A tryptophan on a helix of the target, the DNA replication complex GINS protein PSF3 from Mucorales, lay at the heart of this site. A two-helix, 72-residue minibinder reached it from both helices, while also covering hydrophobic residues near the target's N-terminus and approaching an acidic loop. All structures and effects on binding described here came from prediction, and none was measured at the bench.

Target sequence: MENDEYYDIDSILAEHTKLPCIFLHDVDAEANVQGDDSIIRANTRIELPYWMAKTLAQFTLPNGEKLLTVEIPKTYGRRVRNALAASALNVDFRVLCPYFYTFGTKLVELVMDEDLAPTLSEAFKTRLKEIMDFSQSGVNVVGQDFLQKLDETENECNAEGRTTQQ

Starting binder: NEEEIEYFRRLEFLIQSIYREIERKAVEFFSSNDDASEEEEEEFERDIRRLRRLLLRLLRRFRAILIRRLAQ

Computed backbone of the complex, before any changes:
């Protein structure tokens, strides 16, 4: 039987994205998630893929303490947030993170950052408006440069907007 | 013991390998097949579905082992 459903490759690959993690406790060599025989010392910063970081971040030690915390990656850091606030259309998601919204949504559930979700929402609304304006007005120079900076969610919206206009 | 430790490390390697294979297949399909046939699209989708199914099974096993080792 043939499966006609489109499989979301972006979501799969987003889970392989590395995240900065800080271990709050020593981890014995036998439980070392990096696969070497060394002890992970408390306050060590290690880059882990999302699928591993999610499990470790949800793990609670027998004493009720967390094993590690997940830091906000640079992709969603202060510099990027400032750039989005100053000029959302000039941020190049193709270079920065083609899965910016997909991975950002996963990250909202994992990190303790109340501003991340609003930042994603405001960026999406602002940029989506420009995508829709371009599809209605046809060609413009700013719009063409901007269309080369879209993440994959925005590319899907752009393609759908063109189909609807036609 | 050493056998369990090696099994855990090999499981991590397999998981990483499957992610890389999914990425490799996606890059090949989308960069070289602007006008892919329906048969080529179906084969790609079947390959990705098979790899994802294996990946999810391995991730469940990896998580179970990891949690058990951390609880000790």
């Amino acid at each position: 039987m043939e499966n006609d459903e489109y499989y979301d490759i972006d979501s799969i690959l987003a889970e392989h994205t590395k995240l900065p993690c800080i271990f709050l406790h020593d981890v014995d060599a036998e439980a070392n998630v990096q696969g070497d025989d060394s002890i992970i010392r408390a306050n060590t910063r290690i880059e882990l893929p999302y699928w591993m970081a999610k499990t470790l971040a949800q793990f609670t030690l027998p004493n009720g303490e967390k094993l590690l915390t997940v830091e906000i990656p640079k992709t969603y850091g202060r510099r990027v947030r400032n750039a989005l606030a100053a000029s959302a259309l000039n941020v190049d998601f193709r270079v920065l993170c083609p899965y910016f919204y997909t991975f950002g949504t996963k990250l909202v559930e994992l990190v303790m950052d109340e501003d991340l979700a609003p930042t994603l929402s405001e960026a999406f609304k602002t940029r989506l408006k420009e995508i829709m304006d371009f599809s209605q007005s046809g060609v413009n120079v700013v719009g063409q440069d901007f269309l080369q900076k879209l993440d994959e969610t925005e590319n899907e919206c752009n393609a759908e907007g063109r189909t609807t206009q036609q | 013991n050493e056998e369990e430790i090696e099994y855990f490390r090999r499981l991590e390697f397999l998981i990483q390998s499957i992610y890389r294979e999914i990425e490799r297949k996606a890059v090949e399909f989308f960069s070289s097949n602007d006008d892919a046939s329906e048969e080529e699209e179906e084969e790609f989708e079947r390959d990705i579905r098979r790899l994802r199914r294996l990946l999810l099974r391995l991730l469940r096993r990896f998580r179970a082992i990891l949690i058990r080792r951390l609880a000790q």

The first candidate combined E12L and R52K. On the binder, Glu12 had rested against the target's Met52, and Arg52 against its Tyr7 and Ile12. The pair was predicted to be helpful and became the baseline. Leu12 now met the target's Trp51, while Lys52 kept only Ile12. Leucine plausibly suited an aromatic neighbour better than a carboxylate had, although neither change was tested alone.

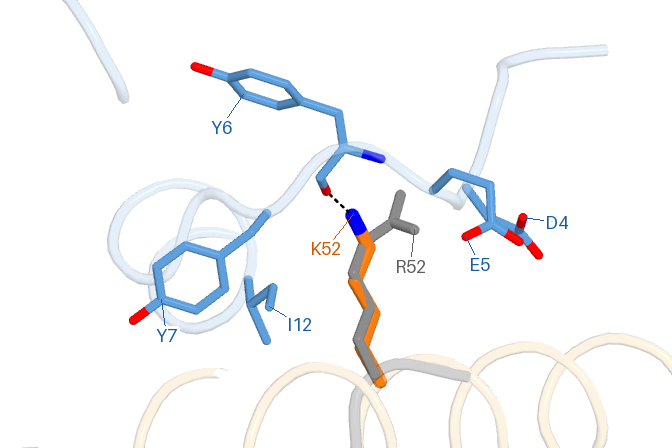
R52K near target Tyr7 and Ile12, with the old side chain gray, the new one orange and target residues blue. Throughout, dashed lines are the polar contacts of just the one model drawn; the text goes by what most predictions agree on, which may be fewer bonds.

F62Y added a hydroxyl to a binder ring that lay against the target's Trp51 and Met52. The prediction was that this would be very harmful, and the model could no longer place the binder reliably. In this background the hydroxyl may have lacked room or a polar partner, but there was no trustworthy structure to check.

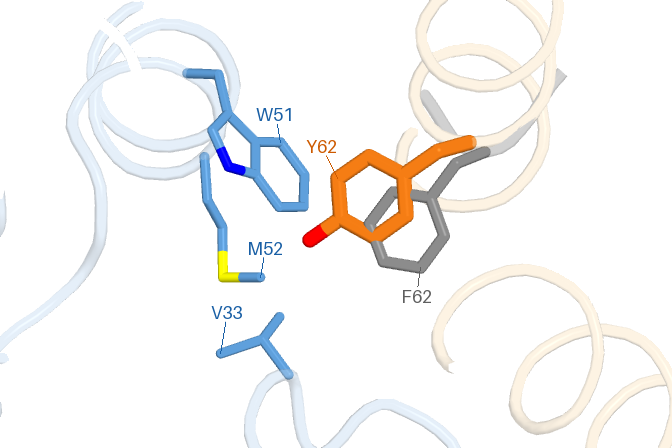
F62Y laid onto the earlier pose, beside target Val33, Trp51 and Met52.

Next came R9K and E23K. The binder's Arg9 formed a salt bridge with target Asp37, and its Glu23 grazed target Leu13. These changes were predicted to be harmless but no advance, so the baseline stayed. Both lysines reproduced the old contacts, and binder Phe8 picked up target Ala31. Either positive side chain apparently served the acidic loop.

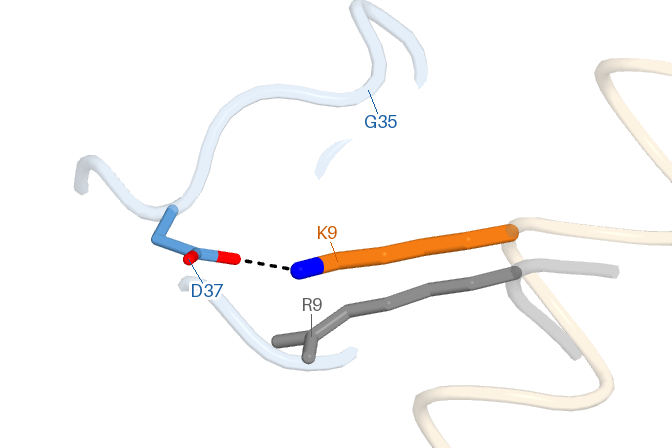
R9K with target Gly35 and Asp37.

F8L and R63K replaced a phenylalanine that brushed the target's Glu30 and an arginine that lay on its Thr55 and hydrogen-bonded to it. Together they were predicted to be helpful, and both were carried forward. Leu8 settled against target Asn32, and Lys63 touched Trp51 as well as Thr55. The backbone of binder Ile5 also gained a hydrogen bond to target Asn32, suggesting a closer fit along that loop.

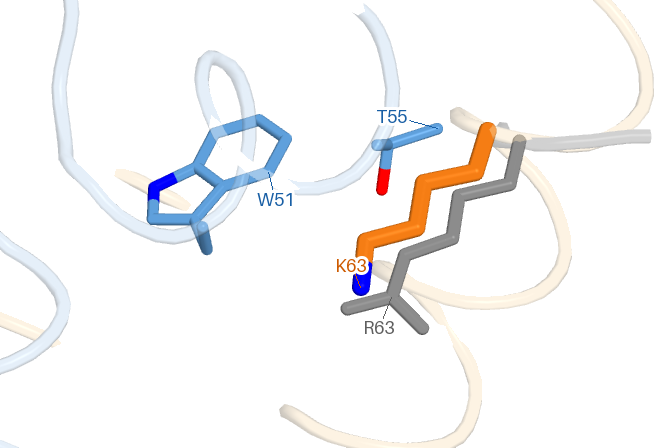
R63K with target Trp51 and Thr55.

Another candidate joined F62Y to R69V, altering the ring on the target's Trp51 and Met52 and removing an arginine that hydrogen-bonded to the backbone of its Glu30. This was predicted to be severely harmful and gave no dependable binding mode. Valine could not supply that bond, but F62Y had done as badly alone, so its share was unclear.

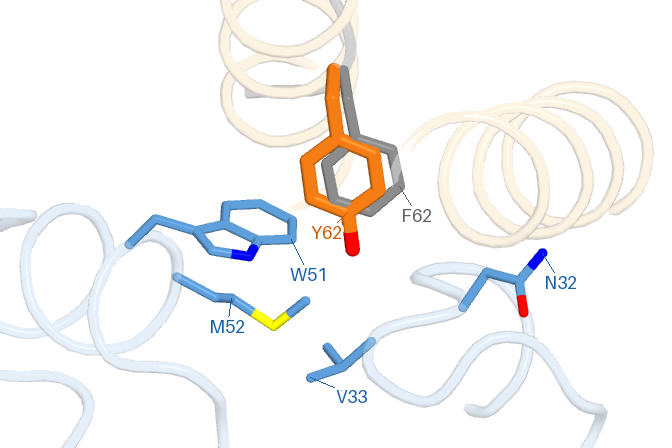
F62Y superimposed on the earlier pose, near target Asn32, Val33, Trp51 and Met52.

I22M changed a binder isoleucine that sat against the target's Leu13. Conservative as it looked, it was predicted to be very harmful. Met22 touched target Ile12 instead, binder Phe44 lost target Ile9, and the backbone bond to target Asn32 disappeared. Perhaps the compact, branched isoleucine had seated the helices in a way that a flexible methionine could not.

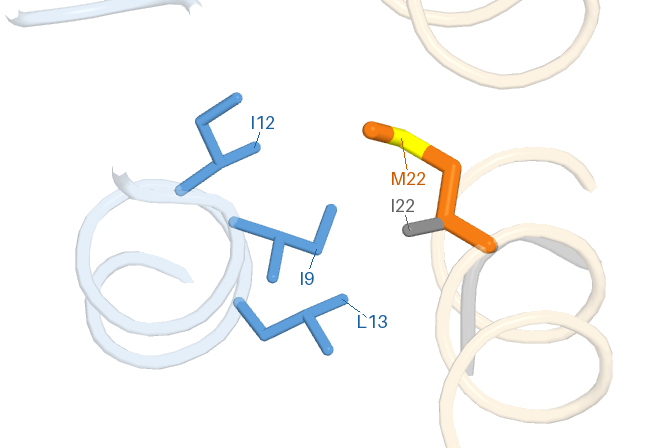
I22M among target Ile9, Ile12 and Leu13.

E4D, F29Y and F30Y altered three binder residues with no consistent hold on the target. The set was nonetheless predicted to be strongly harmful. Only Tyr30 reached the target, skimming Ile9. Elsewhere, contacts with target Gly35 and Thr55 were gained and others with Asn32 and Phe59 were lost, which did little to explain so large a drop.

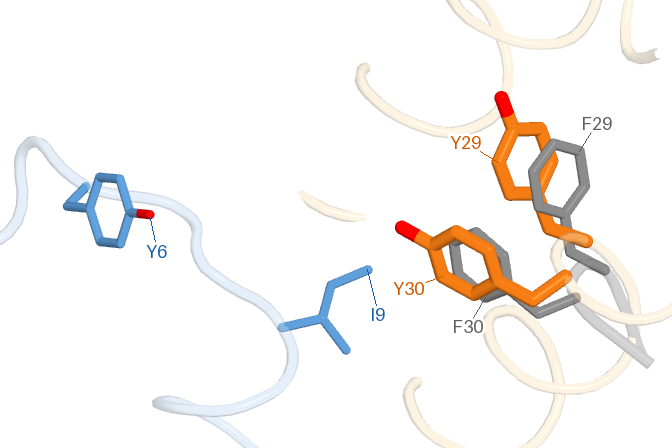
F30Y and F29Y with target Tyr6 and Ile9.

In the candidate carrying L55F and R69S, the outgoing leucine had only just reached the target's Ile12, and the arginine had bonded to the backbone of its Glu30. The predicted effect was very harmful, with the binder's placement left uncertain. A bulkier ring might have crowded the interface, and serine was probably too short to replace the arginine.

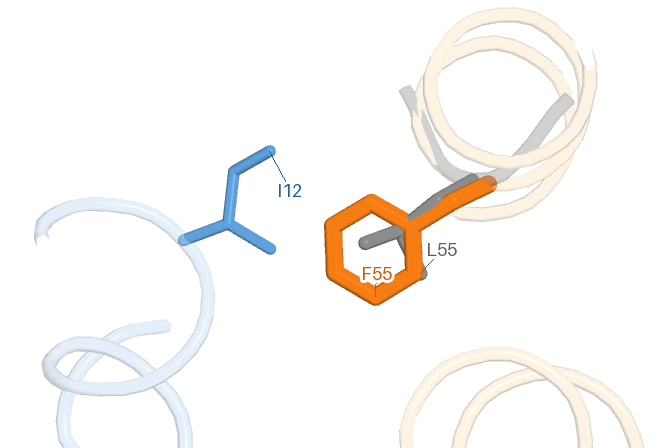
L55F laid onto the earlier pose, next to target Ile12.

L12Q and E45D replaced the leucine on the target's Trp51 and a glutamate lying near a like charge, target Glu2. They were predicted to be highly harmful. Gln12 made only glancing contacts with the target's Asn32 to Gly35 loop and Met52, and binder Lys63 also lost Trp51. Asp45 faced another target acid, Glu5. The pair seemed to give up hydrophobic contact without relieving the repulsion.

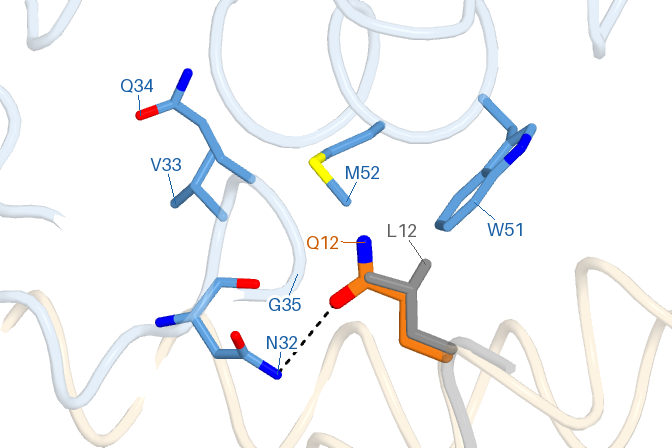
L12Q with target Asn32 to Gly35, Trp51 and Met52.

Y19V, K63L and R69N came together. The binder's Tyr19 had spanned target Ile12, His16 and Trp51, its Lys63 had touched Trp51 and Thr55, and its Arg69 had held the Glu30 backbone. The combination was predicted to be very harmful, and no convincing complex emerged. Valine could hardly cover what tyrosine had, though any of the three might have contributed.

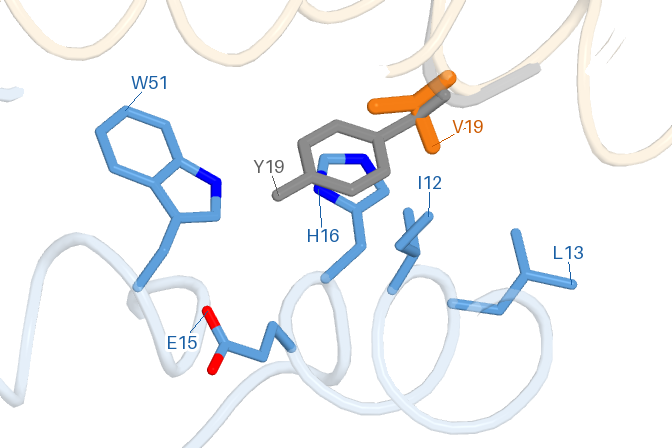
Y19V overlaid on the earlier pose, near target Ile12, His16 and Trp51.

F30S and A71E changed a phenylalanine with no regular target partner and an alanine resting on the target's Phe59. The model predicted them to be badly harmful and found no secure placement. A carboxylate may have been unwelcome beside that ring, or losing Phe30 may have weakened the binder's own fold.

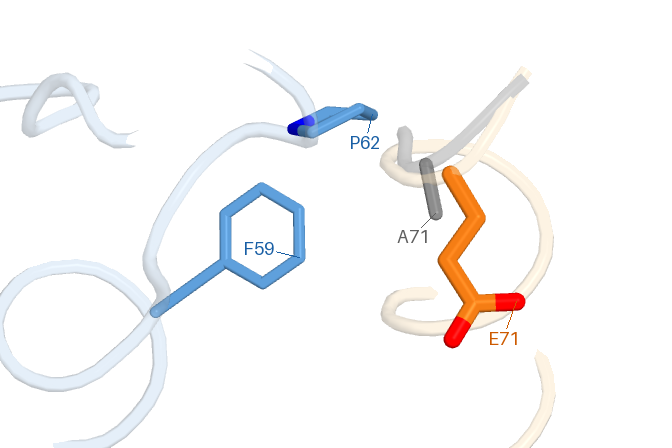
A71E laid onto the earlier pose, beside target Phe59 and Pro62.

Y19V was then paired with F30Y and I67L. Tyr19 bridged the target's Ile12, His16 and Trp51, Phe30 had no stable contact, and Ile67 lay on the target's Thr55 and Phe59. This candidate was predicted to be very harmful, again without a credible docked structure. Two such results with Val19 cast suspicion on the loss of the tyrosine, without isolating it.

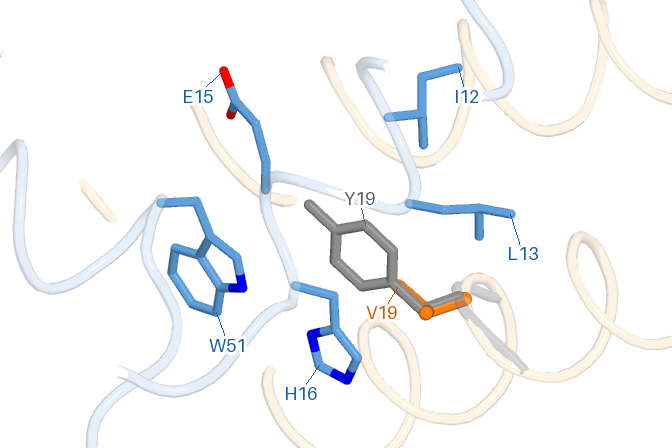
Y19V set on the earlier pose, with target Ile12, His16 and Trp51.

L59R put a charged residue in place of a binder leucine on the target's Trp51. It was predicted to be helpful and entered the baseline. Arg59 still lay against the tryptophan and added a salt bridge to target Glu15, although a few contacts elsewhere lapsed, including that of binder Leu12 with Trp51. Arginine probably suited this border because its long stem could cover the ring while its tip reached the acid.

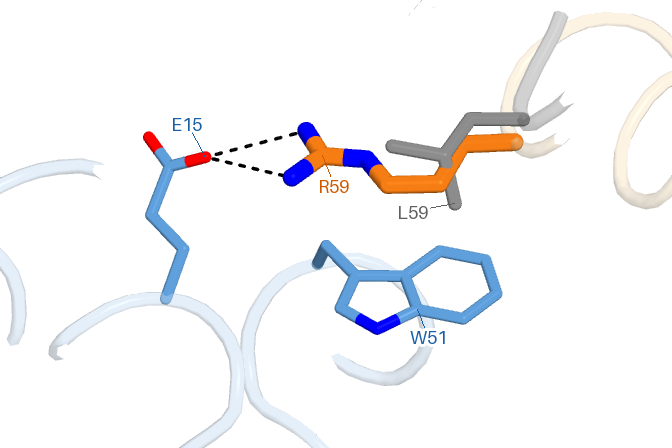
L59R with target Glu15 and Trp51.

K63R restored the starting residue where lysine now touched the target's Trp51 and Thr55 and hydrogen-bonded to the latter. The reversion was predicted to be harmful, though less so than the earlier setbacks. Arg63 kept both neighbours but bonded to the Trp51 backbone instead, while binder Leu66 lost target Ala31 and binder Arg69 lost its bond to Glu30. Accommodating the guanidinium group may have shifted this end of the helix.

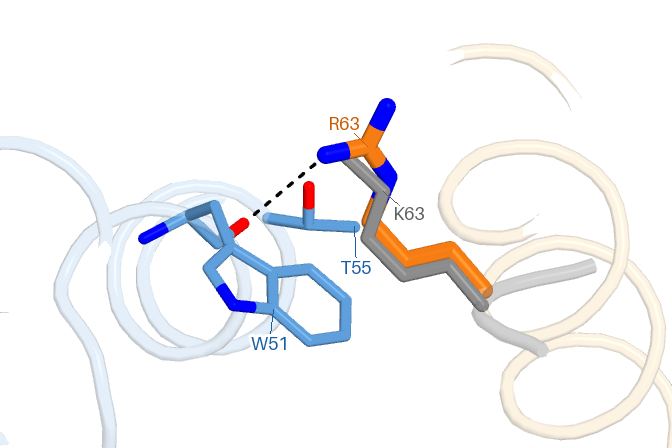
K63R with target Trp51 and Thr55.

Y19Q and K52R replaced the tyrosine across the target's Ile12, His16 and Trp51, and a lysine that by now paired with its Asp8 while touching Ile12. A very harmful effect was predicted. Gln19 retained only His16, and Arg52 kept Ile12 without the salt bridge. Losing either the aromatic coverage or the charge pair could have been responsible.

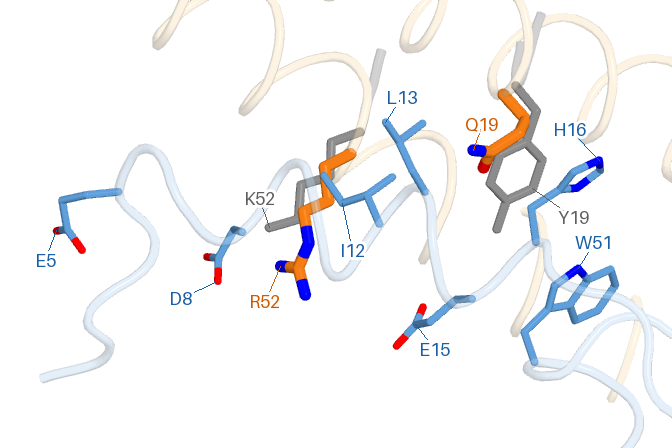
Y19Q and K52R with target Asp8, Ile12, His16 and Trp51.

The next candidate carried N1R, I22Q and F30Y. In the baseline, binder Asn1 lightly touched target Glu30, Ile22 lightly touched Ile12 and Leu13, and Phe30 rested on Tyr6. The trio was predicted to be strongly harmful. Arg1 and Tyr30 found no lasting partners, and Gln22 merely skirted target Ile9 and Ile12. As with methionine at position 22, binder Phe44 lost target Ile9, hinting that the isoleucine supported its neighbours' packing.

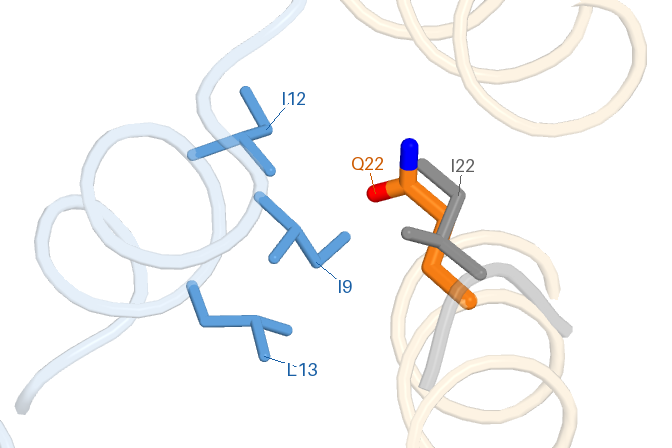
I22Q near target Ile9, Ile12 and Leu13.

I5G, E45R and K63F replaced an isoleucine on the target's Glu30, a glutamate with no consistent contact, and the lysine on the target's Trp51 and Thr55. Predicted to be helpful, all three joined the baseline. The Gly5 backbone hydrogen-bonded to target Asn32, Arg45 formed a salt bridge with Glu5, and Phe63 spread across Trp51, Met52 and Thr55. A closer approach to the loop, a complementary charge and broader hydrophobic cover were all plausible reasons, and could not be separated.

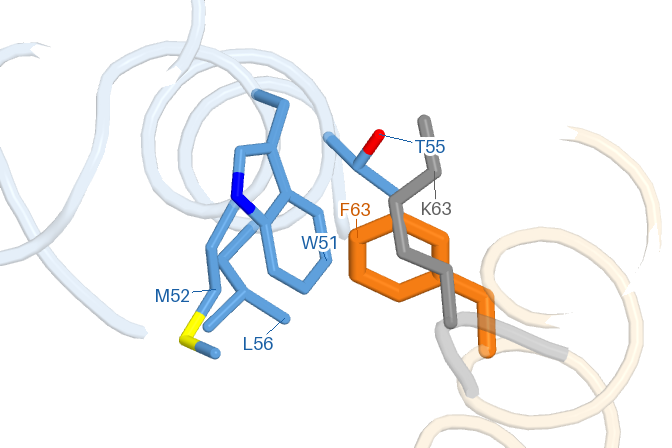
K63F with target Trp51, Met52, Thr55 and Leu56.

F30Y and F62Y added hydroxyls to the binder rings on the target's Tyr6 and on its Trp51 and Met52. Here they were predicted to be harmless, though without benefit, and were not kept. Tyr30 only grazed target Ile9, while Tyr62 preserved its packing and hydrogen-bonded to the backbone of target Asn32. That partner may have made the hydroxyl tolerable, so the earlier cost of F62Y seemed to depend on its surroundings.

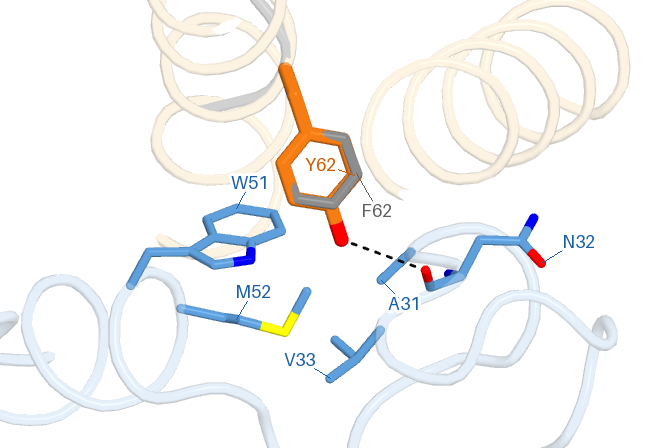
F62Y with target Asn32, Trp51 and Met52.

The best design therefore differed from the start by I5G, F8L, E12L, E45R, R52K, L59R and R63F. It was predicted to bind far better, with a confidently modelled interface.

Final binder: NEEEGEYLRRLLFLIQSIYREIERKAVEFFSSNDDASEEEEEEFRRDIRRLKRLLLRLRRRFFAILIRRLAQ

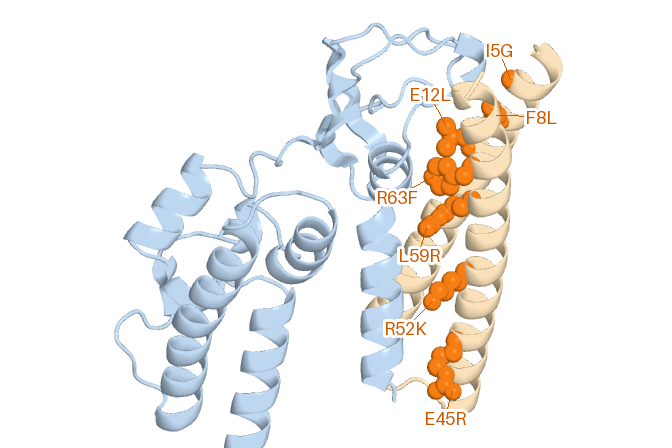
The final complex, with the target pale blue, the binder pale orange and side chains that differ from the start as orange spheres.

The predictions favored a binder that surrounded the target's Trp51 with hydrophobic and aromatic side chains: Leu12, Ile15, Tyr19, Phe62 and Phe63. Binder Ile22, Phe44 and Ile48 covered the target's Leu13 and Ile9, while Leu66, Ile67 and Leu70 covered the patch around its Leu56 and Phe59. At the acidic rim, the preferred design placed positive charges, with binder Arg9 against target Asp37, Arg45 and Arg49 against Glu5, Lys52 against Asp8, Arg59 against Glu15, and Arg69 against Glu30. Glycine at binder position 5 was compatible with a backbone bond to the target's loop.

The predictions argued against methionine at binder position 22 and arginine at 63, and accepted tyrosine at 62 only in one late background. On the weaker evidence of combined changes, they also discouraged shrinking Tyr19 or Arg69, making positions 12 or 22 polar, and placing acids beside the target's Glu5 or Phe59.